# An antibody Fv against a Bacillaceae DUF2642 protein

Our target is a DUF2642 domain-containing protein from Bacillaceae: MSTNNGGVLDILRKLAPGAPVAEIYLRGKKVPLVNYVTMTGDLVFFNGPNCEVCVFEVADINGVCFLPVEAD

We start from this antibody Fv: VH: EVKLVESGGGLVKPGGSLKLSCAASGFTFSSYRMSWVRQTPEKRLEWVATITALFNLSYSLDSVKGRFTFFRDNARNTLYLQMSSLRSEDTAMYFCSRENRYTGLDYWGQGTLVTVSS VL: DVLMTQTPLSLPVGLGDQASISCRSSQSLEDMFGTNYLEWYLQKPGQSPKLLIYKASNRFSGVPDRFSGSGSGTDFTLKISRVEAEDLGVYYCFQSLFMPPTFGGGTKLEIK

A model of the two together, with the target as the first chain:
Amino acid sequence: MSTNNGGVLDILRKLAPGAPVAEIYLRGKKVPLVNYVTMTGDLVFFNGPNCEVCVFEVADINGVCFLPVEAD
Amino acid sequence: EVKLVESGGGLVKPGGSLKLSCAASGFTFSSYRMSWVRQTPEKRLEWVATITALFNLSYSLDSVKGRFTFFRDNARNTLYLQMSSLRSEDTAMYFCSRENRYTGLDYWGQGTLVTVSS
Amino acid sequence: DVLMTQTPLSLPVGLGDQASISCRSSQSLEDMFGTNYLEWYLQKPGQSPKLLIYKASNRFSGVPDRFSGSGSGTDFTLKISRVEAEDLGVYYCFQSLFMPPTFGGGTKLEIK
Repeated sequence: MSTNNGGVLDILRKLAPGAPVAEIYLRGKKVPLVNYVTMTGDLVFFNGPNCEVCVFEVADINGVCFLPVEAD
Repeated sequence: EVKLVESGGGLVKPGGSLKLSCAASGFTFSSYRMSWVRQTPEKRLEWVATITALFNLSYSLDSVKGRFTFFRDNARNTLYLQMSSLRSEDTAMYFCSRENRYTGLDYWGQGTLVTVSS
Repeated sequence: DVLMTQTPLSLPVGLGDQASISCRSSQSLEDMFGTNYLEWYLQKPGQSPKLLIYKASNRFSGVPDRFSGSGSGTDFTLKISRVEAEDLGVYYCFQSLFMPPTFGGGTKLEIK
């Protein structure tokens, strides 16, 4: 399994609140999400599929995948 | 109709290089994650990489990191795989596929054969 | 890496028979929301794989209702209620919960 790098952190820093996020990989395991909320310190906040707010350590995120704006 | 066509396969010696292409049509290419999957001579399927729709991020097997480079050209509706330092264990039929987030690898190309042999 | 074990490796059947293929994973494929990230693919002779079942039990568009998927966690089954000639080929299970995503070794469905 590939290790986390600074590229994921750099991408997360560029997201606007509400940006669609399909999932992250948390220590190699998929965590489905809906959208980005905010990032403060070492923590990042997302909305999850069940209308919950999910909070993760940024250092534990190994990948991020996005929803397309429009899908076929 | 959704269509994916791979090309660029061939016979190379160990240590050699090849560039594979996957031409896409019939859907909004820039909106979909795309994947490379290979099938060995023993018919084993192995996921190789996924290339995201946004930010050109790629995730791949550790065994190909540093040897394979993945990229896409959304203007040309084409997915690429640049292979280098090829080994005999890289011998396989290479498929590209479209990934639907909700379902899976919903459309596959016909594959392009890469043979690494001395 | 998550190991995906399929049984049997080869399944001879008569046309019209019921067929059952097992897939077991080395880790649970169920996420915190109850979704099982298990897919089934069929590769017919000379063709590329095609998606049959996603999320353990949902048929992909155009897949006949004689195909059904079931199971959860680490133990999954694909059933074909009445095998037709067009169903022959190699069936693969696939997990997409853990990176890297991994395939099972395949089950060849063939005529007795």

Residues are numbered sequentially along each chain, without an antibody numbering scheme. Those marked heavy or light are the antibody's, and all others are the target's.

The light chain sits against the target's G28 to P32 and nearby P49. The heavy chain covers A22, E23, the strand from G63 to L67, helix residue I11 and both termini.

All structures and binding changes here are computed, with no measurement to confirm them. Each mutant is compared with the template, the best design so far.

## Light CDR-L1 and heavy CDR-H1

We begin with light F33W, where the phenylalanine rests against target P32, P49 and N50. The mutant is predicted to bind better and becomes the template. Tryptophan keeps P32 and P49, trades N50 for G48, E52 and C54, and hydrogen-bonds to the P32 backbone. Its broader ring and NH donor, which phenylalanine lacks, probably explain the gain.

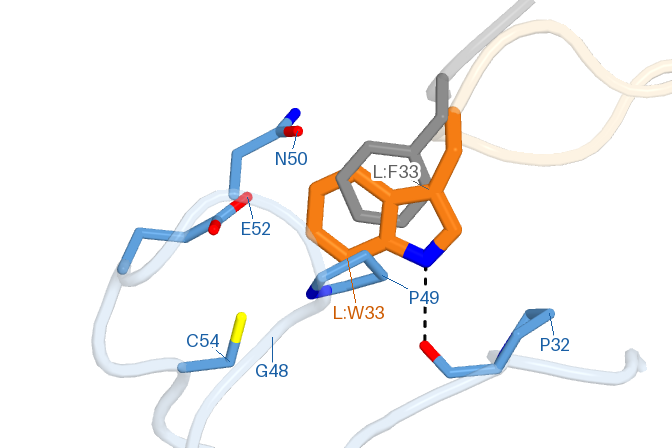
Light F33W beside target P32, G48, P49, N50, E52 and C54, with the old side chain gray, the new one orange and the target blue. Here and below, any dashes link polar atoms that lie close in one sampled model; the description keeps to bonds found in a majority of the models.

Heavy S31N replaces a serine that only grazes target P68 and V69. Predicted binding is about the same, so the serine stays. Asparagine also brushes E70 but finds no firm partner.

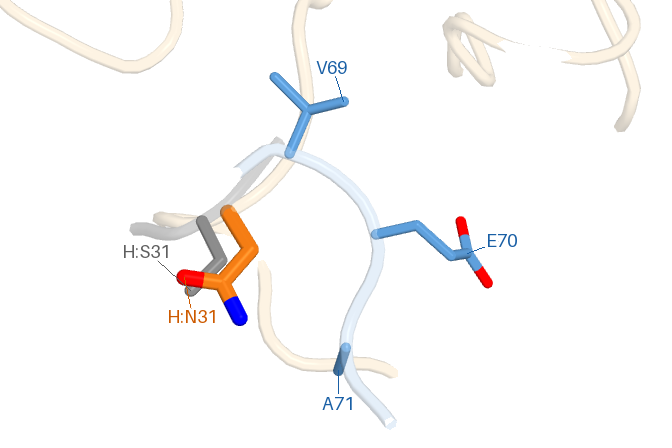
Heavy S31N with target V69, E70 and A71.

Next comes light Y37W, at a tyrosine lying against target K30 and P32. This one is predicted to bind better, and we keep it. Tryptophan has the same partners, while light W33 loses touch with E52. The contacts do not explain the gain, though a larger ring may cover lysine and proline more fully.

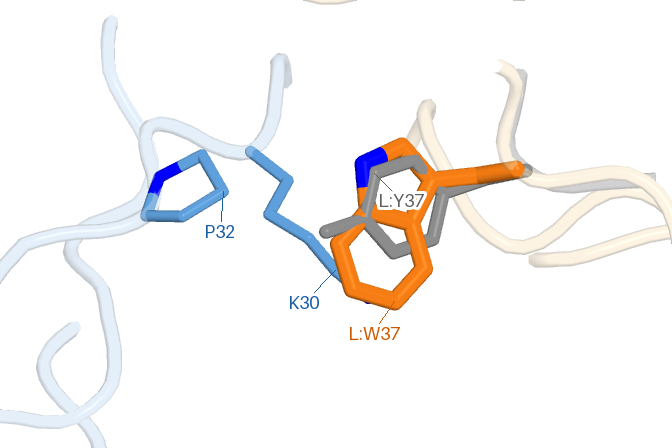
Light Y37W with target K30 and P32.

In heavy Y32W, the outgoing tyrosine hydrogen-bonds to the backbone of target D72. The prediction hardly moves, and the template stands. Tryptophan gives up that bond and leans on A71, apparently an even trade.

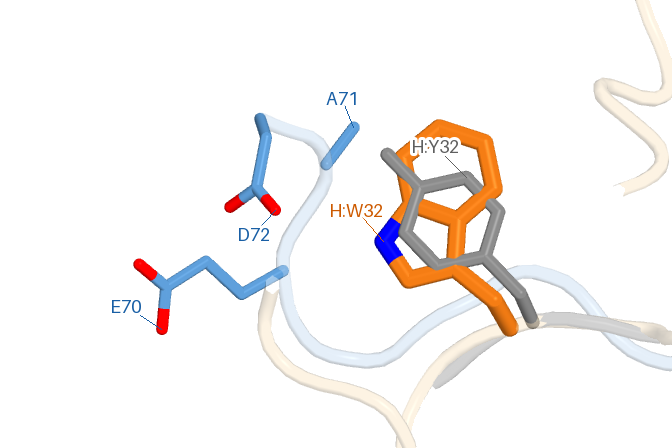
Heavy Y32W with target E70, A71 and D72.

## Heavy CDR-H2, its neighbors and light CDR-L3

Now we combine heavy T52D, heavy R101H and light L97S. The threonine skims target V64 and C65. The arginine contacts A22, bonds to its backbone and forms a salt bridge with E23. The leucine lies along K29 and K30, sharing a backbone hydrogen bond with K30.

The combination is predicted to bind better, and all three swaps go forward. Histidine nestles against A22, L67 and P68 and hydrogen-bonds to E23. Aspartate makes only glancing contact, and serine keeps just the backbone bond. The histidine's fit may help, but we cannot separate the contributions.

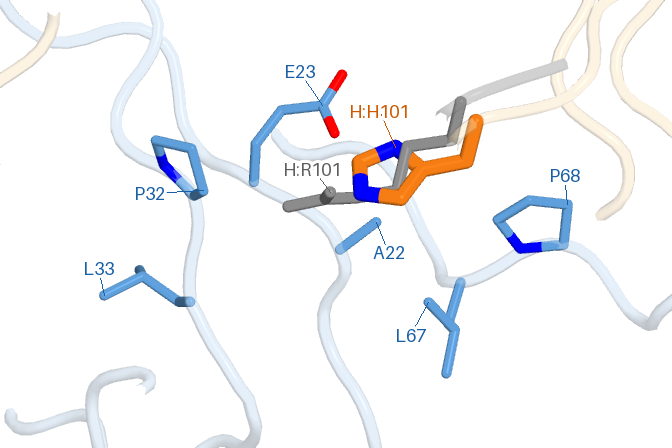
Heavy R101H with target A22, E23, P32, L33, L67 and P68.

Heavy A53V arrives together with light S97D. The alanine has no lasting target contact, and the serine has its backbone bond to K30. The pair is predicted to bind better, giving us a new template.

Valine reaches F66, L67 and P68, while aspartate keeps the backbone bond and adds a salt bridge to K29. Heavy D52 also settles against F66 and bonds to its backbone. Both the added nonpolar contact and the charge pairing are plausible causes.

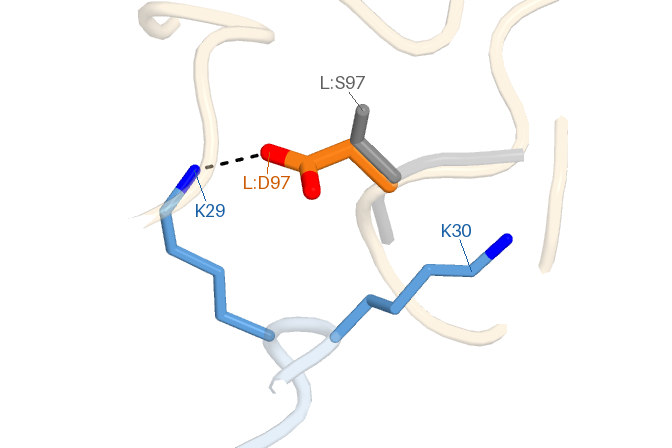
Light S97D with target K29 and K30.

Consider heavy D52Q, N56R and L57F together. The aspartate engages target F66, the asparagine's backbone bonds to N4, and the leucine touches N5. This mutant is predicted to bind worse and is set aside. Glutamine shifts to C65, arginine finds no stable partner, and phenylalanine only grazes V64. Heavy S58 also loses backbone bonds to T3 and N4, suggesting that the larger side chains unsettle the loop.

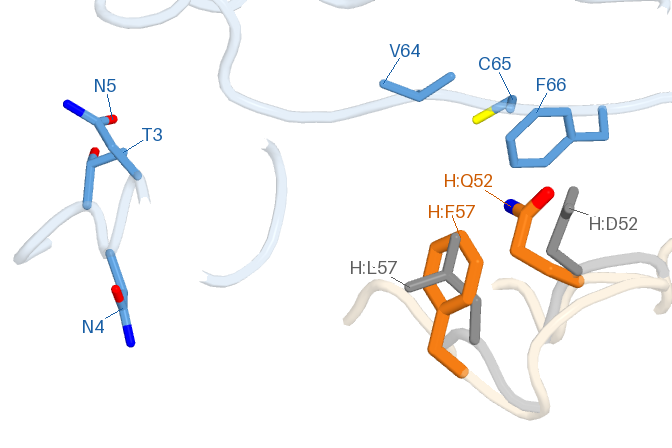
Heavy L57F and D52Q with target T3, N4, N5, V64, C65 and F66.

Another mutant carries heavy R33W, V53L and N56Y. The arginine pairs with target E23 and touches C65, the valine spans F66 to P68, and the asparagine has its backbone bond to N4. It is predicted to bind worse, so we keep the template.

Tryptophan contacts A22, E23 and C65 and bonds to the F66 backbone, but leucine retains only P68 and tyrosine has no regular partner. Heavy D52 loses F66 as well. Crowding around this strand is a possible cause, though no single swap can be blamed.

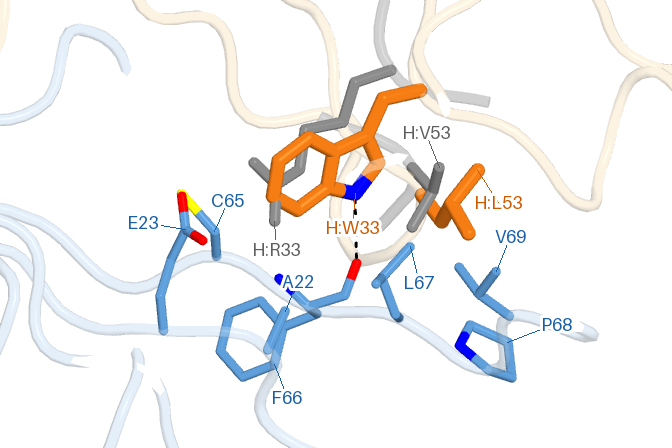
Heavy R33W and V53L with target A22, E23, C65 and F66 to V69.

Heavy R33S changes that arginine alone, with its E23 salt bridge and C65 contact. Predicted binding is essentially unchanged, and the swap is not adopted. Serine makes no lasting contact, and heavy E99 now lies near the like-charged E23. Those contacts do not explain the tie, but the salt bridge appears dispensable here.

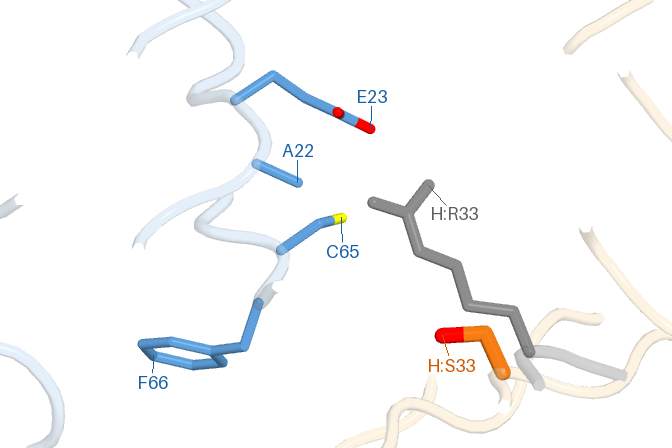
Heavy R33S with target A22, E23, C65 and F66.

## Around target K30 and F66

Light W37R changes the ring lying against target K30 and P32. The mutant is predicted to bind worse, and tryptophan stays. Arginine loses that packing and brings a positive charge close to K30, so lost surface and repulsion probably both contribute.

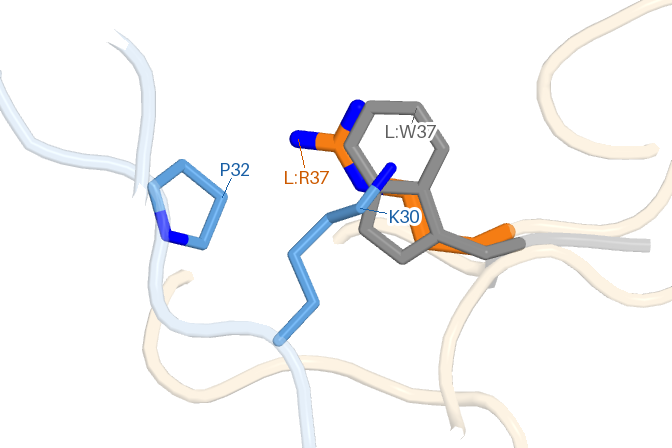
Light W37R with target K30 and P32.

Now take heavy F55P with light D97L. The phenylalanine sits among target I11, K14, L15 and F66, and the aspartate pairs with K29. Together, the swaps are predicted to bind worse and are dropped. Proline loses all those contacts and may distort its loop. Leucine lies along K29 and K30 and keeps the backbone bond, but cannot form a salt bridge. Either loss could matter.

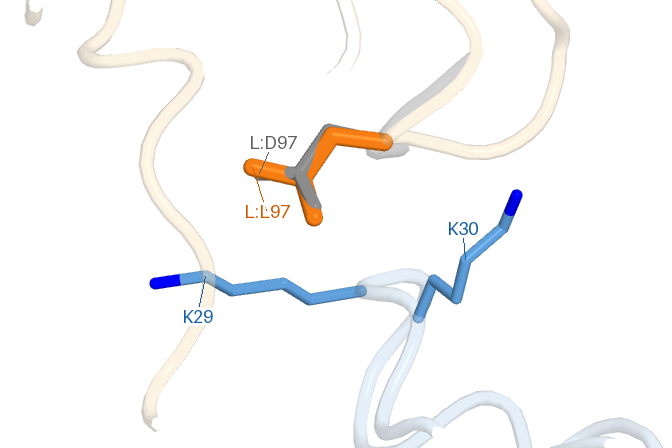
Light D97L with target K29 and K30.

Heavy L54F alters a leucine touching target F66. The prediction comes out about level, leaving the template as it is. Phenylalanine meets the same residue, so its ring seems to offer no net advantage.

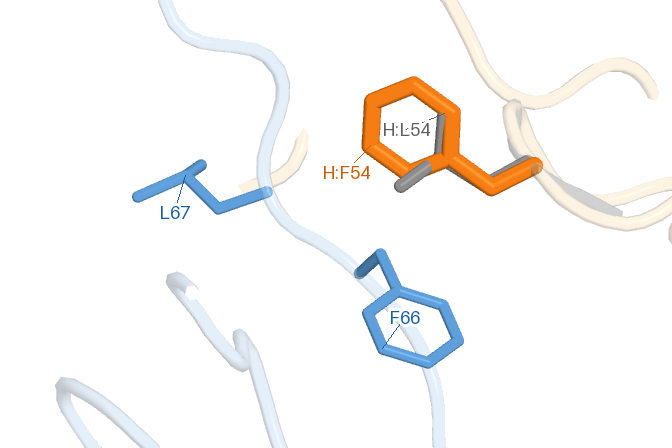
Heavy L54F with target F66 and L67.

We then pair heavy F55Y with heavy Y59K. The phenylalanine occupies the patch of target I11, K14, L15 and F66. The tyrosine touches M1, T3, G63 and C65 and bonds to the V64 backbone. This mutant is predicted to bind worse, and neither swap is kept.

The new tyrosine retains only I11 and F66, and lysine only C65. Heavy N56 and S58 lose backbone bonds to the target's N-terminus. The original rings may help seat the loop, though their roles are not separated.

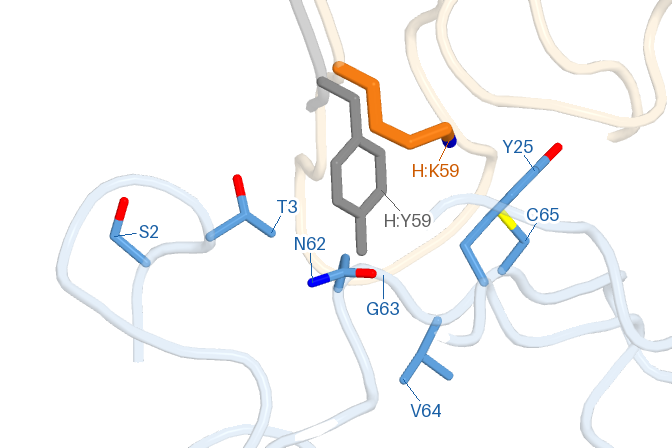
Heavy Y59K with target S2, T3, Y25 and N62 to C65.

## The rim and the light-chain face

Here we combine heavy S31D, heavy N56D and light F98T. The serine skims target P68 and A71, the asparagine bonds to N4 through its backbone, and the phenylalanine rests on K29. Predicted binding is much the same, so the template stays. Heavy D31 touches V69, heavy D56 preserves the backbone bond, and threonine only brushes G28 and K29. Small gains and losses may cancel.

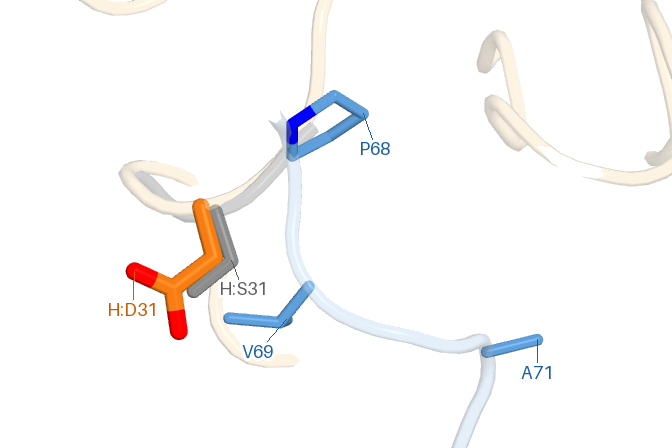
Heavy S31D with target P68, V69 and A71.

Heavy L54M again varies the leucine beside target F66. There is no real change in predicted binding, and leucine remains. Methionine also contacts F66, suggesting that several nonpolar shapes serve equally well.

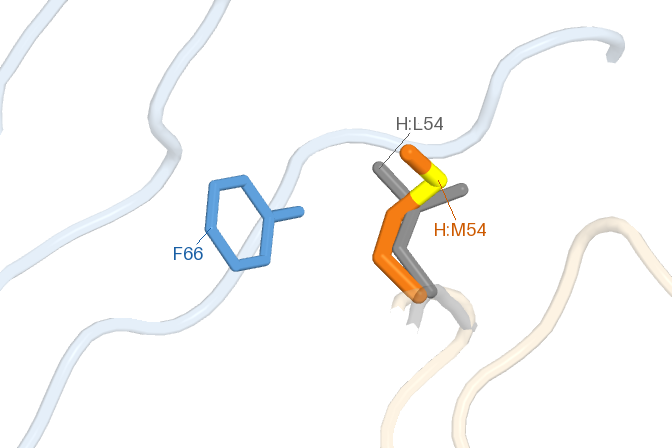
Heavy L54M with target F66.

With heavy S31Y, we swap the serine that grazes target P68 and A71. The prediction is about even, and the swap is left behind. Tyrosine lies against P68, E70 and A71, but extra contact at this edge seems to count for little.

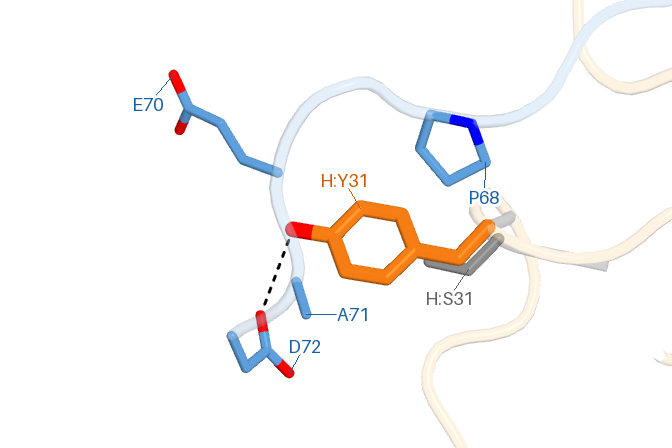
Heavy S31Y with target P68, E70, A71 and D72.

Light W33F and W37Y restore two starting residues. Light W33 bonds to the target's P32 backbone and touches P32, P49, E52 and C54, while light W37 covers K30 and P32. The mutant is predicted to bind worse, so both tryptophans stay. Phenylalanine loses the bond, E52 and C54 while regaining N50, and tyrosine holds only K30. This fits the earlier single swaps, which point to a preference for broad rings around P32.

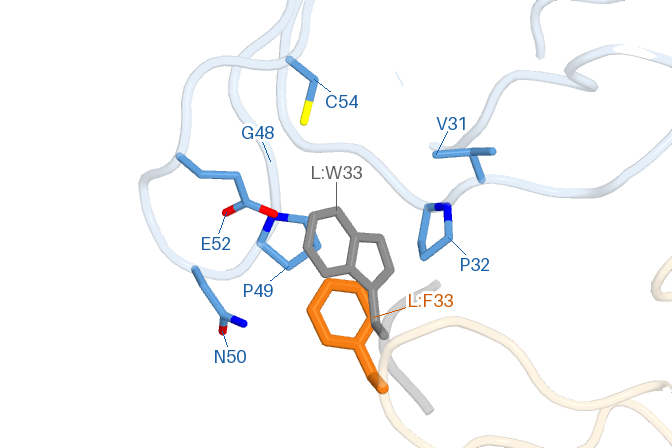
Light W33F with target V31, P32, G48, P49, N50, E52 and C54.

## What this target wants

The best design carries heavy T52D, A53V and R101H with light F33W, Y37W and L97D: VH: EVKLVESGGGLVKPGGSLKLSCAASGFTFSSYRMSWVRQTPEKRLEWVATIDVLFNLSYSLDSVKGRFTFFRDNARNTLYLQMSSLRSEDTAMYFCSRENHYTGLDYWGQGTLVTVSS VL: DVLMTQTPLSLPVGLGDQASISCRSSQSLEDMWGTNWLEWYLQKPGQSPKLLIYKASNRFSGVPDRFSGSGSGTDFTLKISRVEAEDLGVYYCFQSDFMPPTFGGGTKLEIK

It is predicted to bind far better than the starting antibody, and its interface is modelled with confidence.

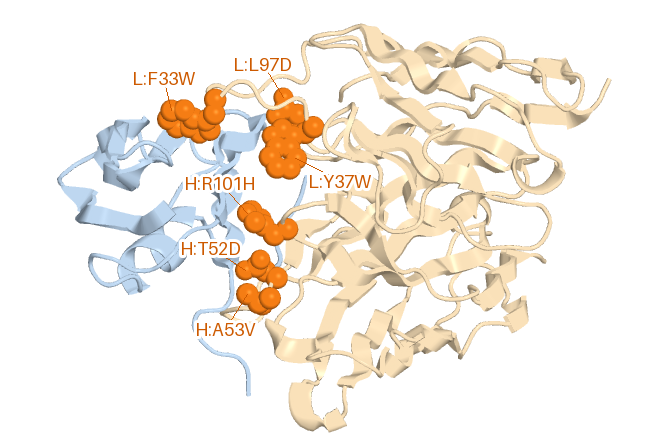
The whole final complex, with the target pale blue, the antibody pale orange and side chains that differ from the start as orange spheres.

The predictions most clearly favor tryptophan at light 33 and 37, covering the surface around target P32, with a hydrogen bond to its backbone from light 33. They disfavor arginine at light 37, beside K30.

With evidence only from combined swaps, they favor aspartate at light 97 opposite K29, aspartate and valine at heavy 52 and 53 along F66, and histidine at heavy 101 against A22 and L67. On the same footing, they favor keeping heavy F55 against the target's helix and heavy Y59 along G63 to C65.

Heavy 31, 32 and 54 tolerate the swaps tried without predicted gain, and heavy 33 tolerates serine. The predictions argue against adding bulk at several CDR-H2 positions at once, and against combinations that loosen this loop's hold on target F66 or its backbone bonds to T3 and N4.